Student: The target is Protection of telomeres protein 1c (POT1C) from Arabidopsis thaliana.

Its sequence is: MAKKRDSPKLIKIKDAIKLINQEVSLIGIVLEQREPKQCRNNDWICTLRIIDDTYPSPGLTVNVYSRTLEQLPQIKNHDDMILFTRIKMQTFDSGKRVNAACSRWVSSFALFEGEDLILHADEDTSAVFVWDGTDAPPASILAK

The starting antibody Fv, numbered sequentially along each chain, is: VH: QLQLQESGPGLVKPSETLSLTCTVSGGSISSGDYYWGWIRQPPGKGLEWIGEIYTSGSTYYNPSLKSRVTISVDTSKNQFSLKLSSVTAADTAVYYCARETTYDFWSYDYYFDYWGQGTLVTVSS VL: SYVLTQPPSVSVAPGQTARITCGGNNIGYKSVHWYQQPPGQAPVVVVYYDEDRPSGIPERFSGSNSGNTATLTISRVEAGDEAVYYCQVWDSSSDHYVFGGGTKLTVL

Modelled complex:
């Protein structure tokens, strides 16, 4: 199946890990966040491990970059959800491992606080969003 | 599999230039997001980073050595080189070449994943 | 220049756990890489980015980093683990790599 690379279509993590060197959009539950680090160029990185219903273990590692420490995702609970738009799938460790990069130039993220609610729309490769009634952003965030 | 091999004279006279070459096999210097580095170790002492060169030619040098160090790359021979000028006995060490890799496209955080076997250079009259 | 402090030596019995520390001011904000250098051999990376292992490095090698201390932990130590272990960070204030002084692990 030819992937529509310029589309903001959400896909499942099991499919994303096959799309090396491609930009994908996906949503997941944050299982862990590693301590923020300062990069060689003085940007900031934090490393998240996220899962969805198709890839509950071991999860997908996503490296999130920002100019400042305060702009990194502020994960409060292990059940928080994060939407990534246009993150780059890549390999490392001589091609044996897969992660993703959320750059500060091309990618974006939206963090949703709350412990439940995955909205299942069509059960295709699109992710389903569930709204927990907090100040979660409107549907226009999905267009990013 | 990627391999790195240092070559060059094992004996250099004081005040002269130490010149080493690292030959890379099983991979290409001109591909990927790698730095190519030099590290030295005086006998019985710890590791000291000398400097590195990126595939595009950008360099970083240890501030304590920067005035005397040049690192260069020759992609046609799949080699990179170290020149250290005005050597003294303090420059006697085992010299290692190494590749530096990263864990993602946007990372600026590199580590040394392949090392040469090292070559001893003695600075003596 | 950024300073990394390692103990000069650590001794452990076979089968026990060795812990090798690397101290530095706010080292928890830096990525720490660990190298094993067996006697007479070139270094080999055993842990990168604080806690990750390259392929081929046994799970008994692990790392942690928070506050002012990074730690390399080797569980079920074997005689073949005898080596000098170096920690390494990037010093962004002067744009160079810094190695710790090395810790000699002896297996008794």

Tutor: All structures and outcomes here are computed predictions, with nothing measured in a lab.

Student: What happens in the first round, with heavy Y60W + light G28W + light Y29M?

Tutor: The combination is predicted to weaken binding. In CDR-L1, light 28 and 29 keep their backbone hydrogen bonds to target K37 and Q38, and methionine lies against target W44 as tyrosine did. Heavy 60 still only grazes target R40. Elsewhere, heavy D104 stops packing against target Y65, and heavy Y108 loses its backbone bond to target R40. No single substitution can be blamed, and the starting design remains the parent.

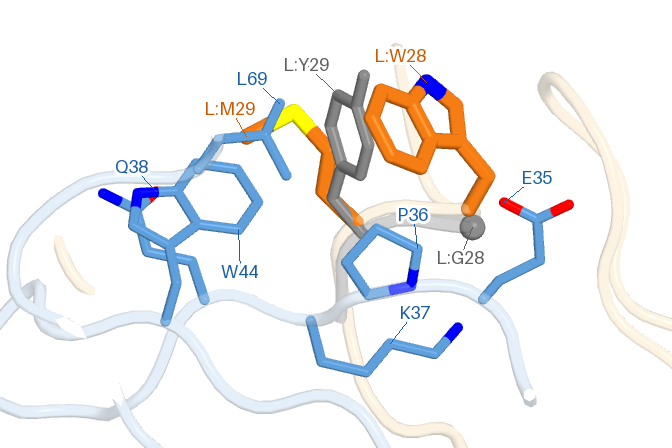
Light Y29M and G28W near target K37, Q38 and W44, with old side chains gray, new ones orange and target residues blue. Each close-up shows one of several predicted models, with close polar atoms joined by dashes; a bond that most other predictions lack is treated as absent in the text.

Student: How about heavy G32S + D33S + F105E + Y108H?

Tutor: This is predicted to bind better and becomes the parent. Heavy 32 and 33, in CDR-H1, have no lasting target contact before or after. In CDR-H3, heavy 105 loses its backbone hydrogen bond to target Q90, while heavy 108 keeps its hold on target R40 but stops packing against N41. These contacts don't explain the gain.

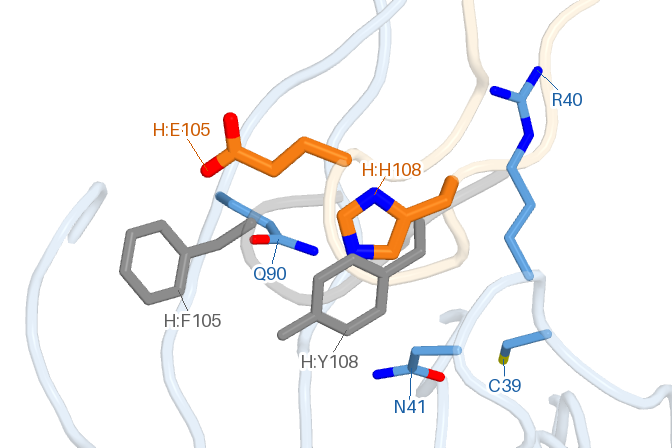
Heavy Y108H and F105E with target R40, N41 and Q90.

Student: What does heavy G27D + D109Y do?

Tutor: It is predicted to be tolerated, without benefit, so the parent stays. Heavy 27 remains out of contact. Heavy 109, previously unengaged, now rests against target K37, C39 and I45 and hydrogen-bonds to the K37 backbone. Heavy Y103 loses its backbone bond to target N99, however, so gains and losses may cancel.

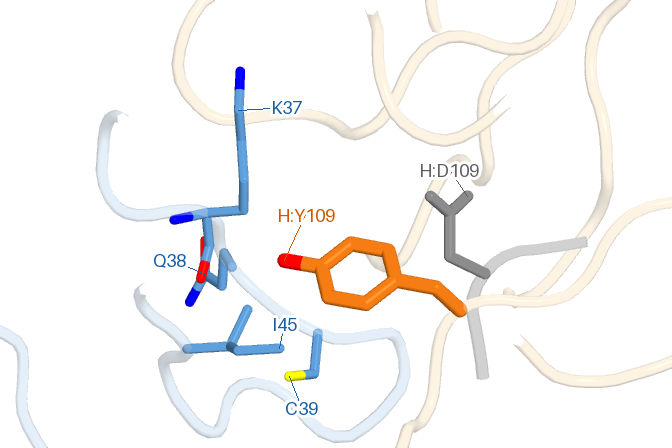
Heavy D109Y with target K37, C39 and I45.

Student: And light S93Y?

Tutor: It scores about level with the parent and is left behind. Neither side chain at this CDR-L3 position engages the target. Elsewhere, heavy H108 gains a hydrogen bond to target N41, while light Y48 loses one to target R97.

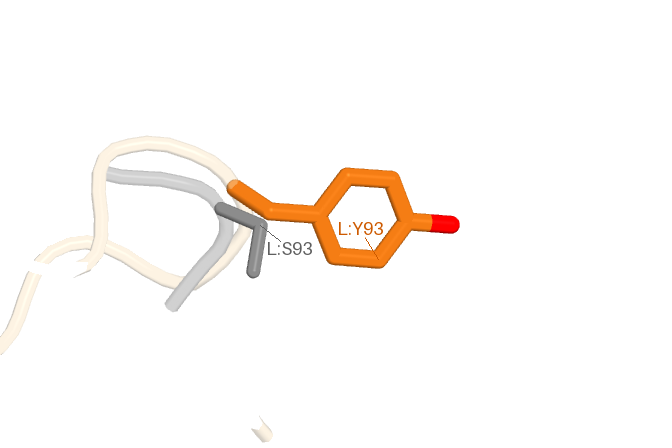
Light S93Y, with no target residue near enough to show.

Student: What comes of heavy T55H + Y103F + W106F + H108G?

Tutor: The modelled interface improves, and all four are carried forward. Heavy F103 keeps the contacts with target F92 and N99 and adds I45, a nonpolar neighbour that may suit a ring without a hydroxyl. Heavy F106 still covers target Y65 and A101, though no longer S103. Heavy G108 largely releases target R40, which now meets heavy Y60 and the heavy S107 backbone. Heavy 55, in CDR-H2, stays unengaged. This round alone cannot divide the credit.

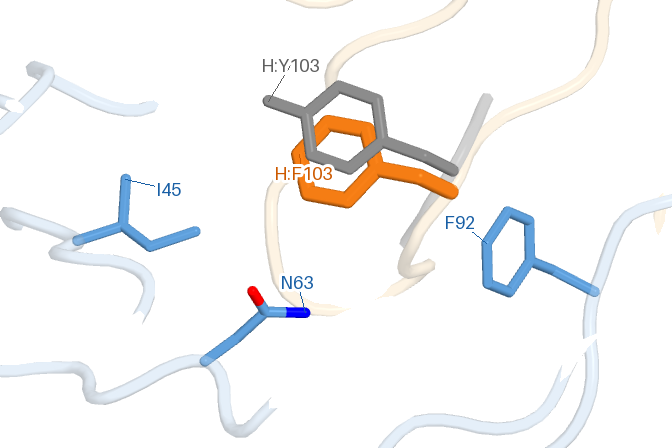
Heavy Y103F with target I45, N63 and F92.

Student: What if two of those revert, as heavy H55T + F106W?

Tutor: That scores slightly below the parent, which stands. Heavy 55 still lacks a partner. Tryptophan keeps target Y65 but trades A101 for W105. Heavy D104 also loses its hydrogen bond and packing with target N63, which might account for the small cost.

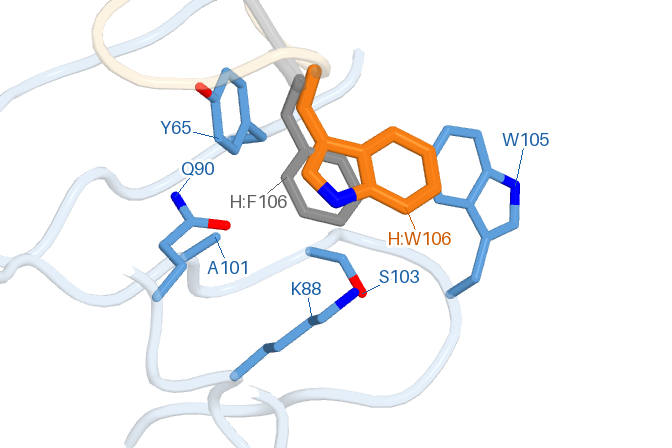
Heavy F106W with target Y65, A101 and W105.

Student: And heavy H55T + F106W + G108Y?

Tutor: It is predicted to bind worse and is dropped. Tryptophan contacts target Y65, A101 and S103, and tyrosine leans on target R40 and N41, where glycine hardly reached. But heavy Y60 and S107 lose their contacts with target R40. Comparison with the previous round suggests that a bulky ring at heavy 108 is unhelpful.

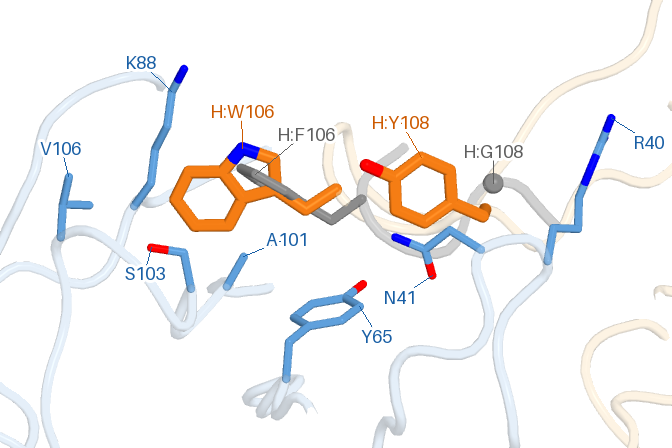
Heavy F106W and G108Y with target R40, N41, Y65 and A101.

Student: How does heavy F103M + F106D fare?

Tutor: The modelled interface deteriorates sharply, so both phenylalanines stay. Methionine keeps target F92 and N99 and adds a backbone bond to Q90, but loses I45. Aspartate keeps target Y65 but loses A101, and heavy D104 parts from target N63. A flexible chain and a small charged group probably cover these nonpolar surfaces poorly, though their effects aren't separated.

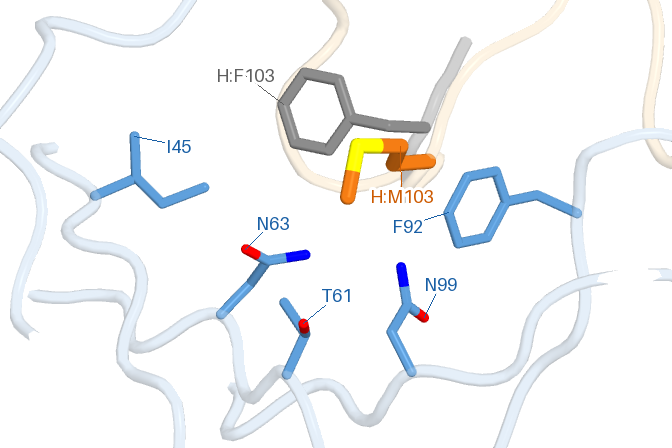
Heavy F103M with target I45, F92 and N99.

Student: What about heavy H55T + F103Y + F106W?

Tutor: This is predicted to be damaging, and the parent is unchanged. Heavy 103 loses target I45, heavy 106 swaps target A101 for W105, and heavy D104 again loses target N63. Since heavy H55T + F106W costs only a little, the added hydroxyl at heavy 103 appears unfavorable.

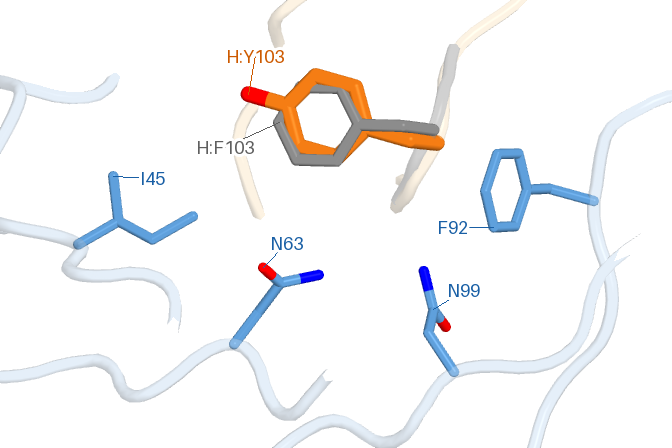
Heavy F103Y with target I45, N63, F92 and N99.

Student: What is the effect of heavy H55T + Y111W?

Tutor: It is predicted to be slightly advantageous, giving a new parent. Neither position holds a target contact before or after, so the effect may be indirect. Heavy E105 gains a salt bridge to target K88, and heavy Y110 settles against target R40 as heavy Y60 and S107 let go of it.

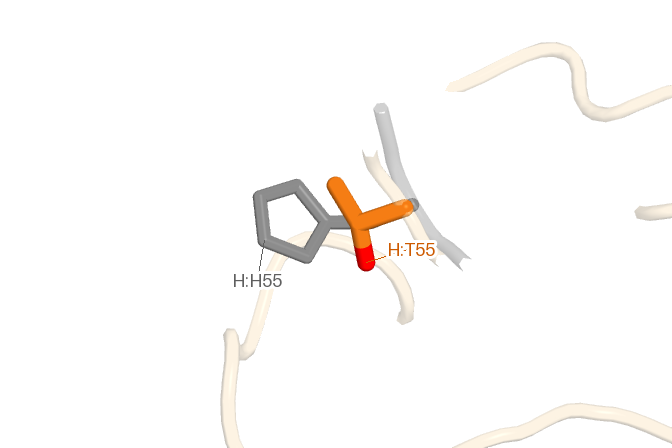
Heavy H55T, with the old binder overlaid on the new pose and no target residue near enough to show.

Student: And light D52Q on its own?

Tutor: That is predicted to weaken binding greatly, so aspartate is kept. In CDR-L2, light D52 forms a salt bridge with target R34, whereas neutral glutamine hydrogen-bonds to target R97. Backbone bonds from heavy F103 to target N99 and from light R53 to target R97 also disappear. The charge pair probably helps seat the wider interface.

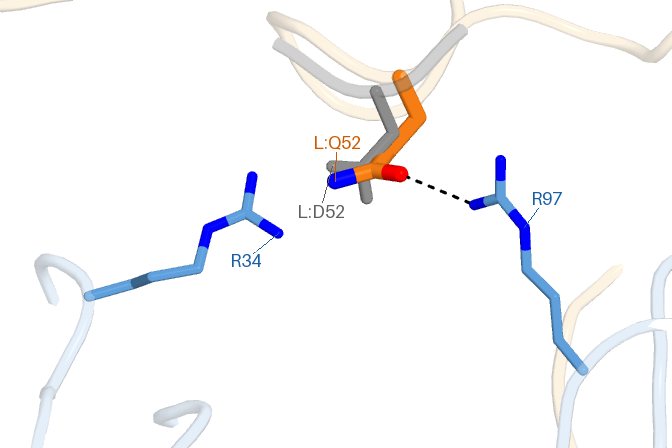
Light D52Q with target R34 and R97.

Student: What does heavy G108D bring?

Tutor: Predicted binding is about the same, and glycine stays. Where glycine only brushes target R40 and Y65, aspartate makes a salt bridge to R40 and hydrogen bonds with the R40 and N41 backbones. Yet heavy F103 and D104 lose their hydrogen bonds to target N99 and N63, respectively. One part of the loop seems to gain at another's expense.

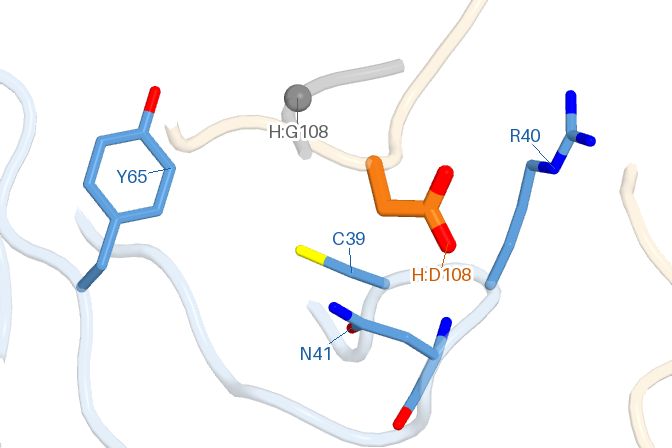
Heavy G108D with target R40, N41 and Y65.

Student: How about heavy G27D + T55H?

Tutor: The pair scores much like the parent and isn't adopted. Old and new residues alike make no persistent contact with the target.

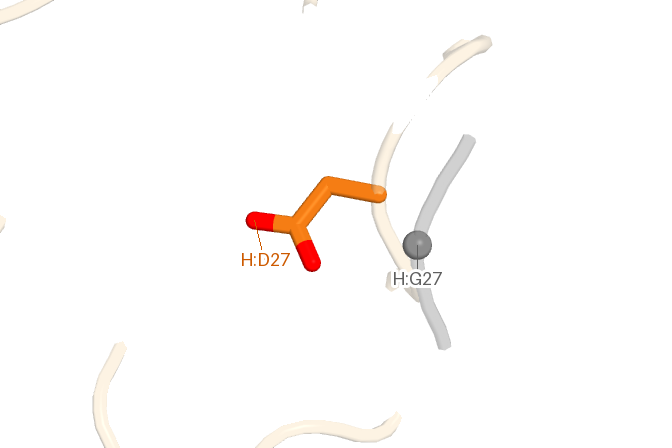
Heavy G27D, with no target residue close enough to draw.

Student: And heavy G27D + T55H + F106W?

Tutor: This is predicted to be tolerated, with no gain, so the parent remains. Heavy 27 and 55 stay unengaged. Tryptophan keeps phenylalanine's contacts with target Y65, A101 and S103 and adds W105, while heavy E105 loses its salt bridge to target K88. In this background, either ring seems to serve.

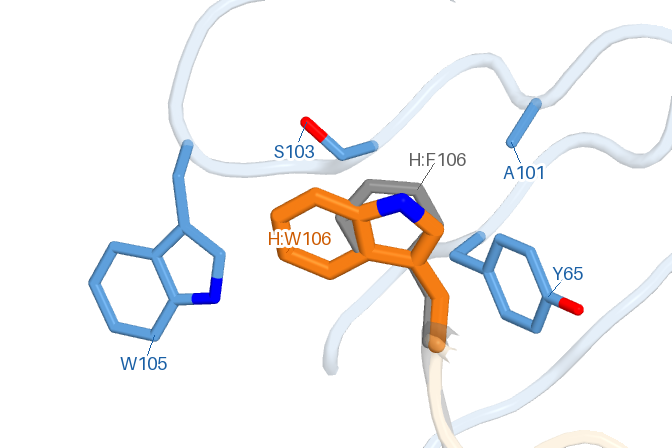
Heavy F106W with target Y65, A101, S103 and W105.

Student: Which design is best overall?

Tutor: The parent from the tenth round, carrying heavy G32S + D33S + Y103F + F105E + W106F + Y108G + Y111W. It is predicted to bind far better than the start, with a confidently modelled interface.

Its sequence is: VH: QLQLQESGPGLVKPSETLSLTCTVSGGSISSSSYYWGWIRQPPGKGLEWIGEIYTSGSTYYNPSLKSRVTISVDTSKNQFSLKLSSVTAADTAVYYCARETTFDEFSGDYWFDYWGQGTLVTVSS VL: SYVLTQPPSVSVAPGQTARITCGGNNIGYKSVHWYQQPPGQAPVVVVYYDEDRPSGIPERFSGSNSGNTATLTISRVEAGDEAVYYCQVWDSSSDHYVFGGGTKLTVL

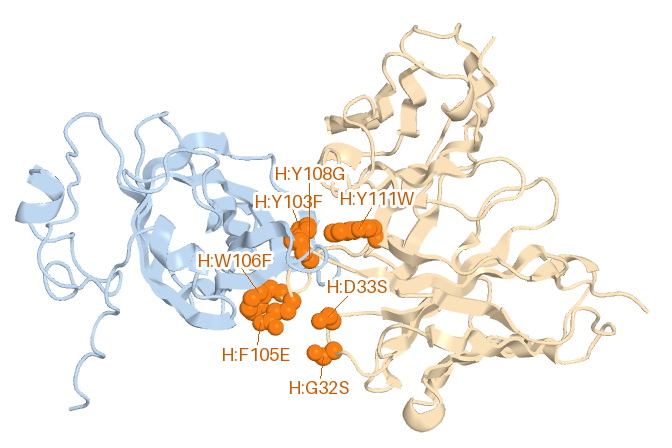
The whole final complex, with the target pale blue, the binder pale orange and side chains that differ from the start as orange spheres.

Student: So what does this target want from a binder?

Tutor: The predictions favor acidic side chains facing its basic ones: light E51 and D52 at target R34, light D50 at target K37, heavy E52 and E100 at target R40, and heavy E105 at target K88. Only light D52 is tested alone, and its charge appears important.

They also favor aromatic packing from CDR-H3, with phenylalanine at heavy 103 against target I45 and F92, and phenylalanine or tryptophan at heavy 106 against target Y65. Between them, heavy D104 hydrogen-bonds to target N63 and Y65. Light Y29, Y49 and W90 add rings against target W44, R34 and R40, respectively. Heavy 108 accepts glycine or aspartate.

The predictions argue against neutralizing light D52, putting tyrosine at heavy 103 or 108, or removing the rings at heavy 103 and 106 together. Extra contacts, as with heavy Y109 or D108, may bring no predicted gain when existing ones are lost.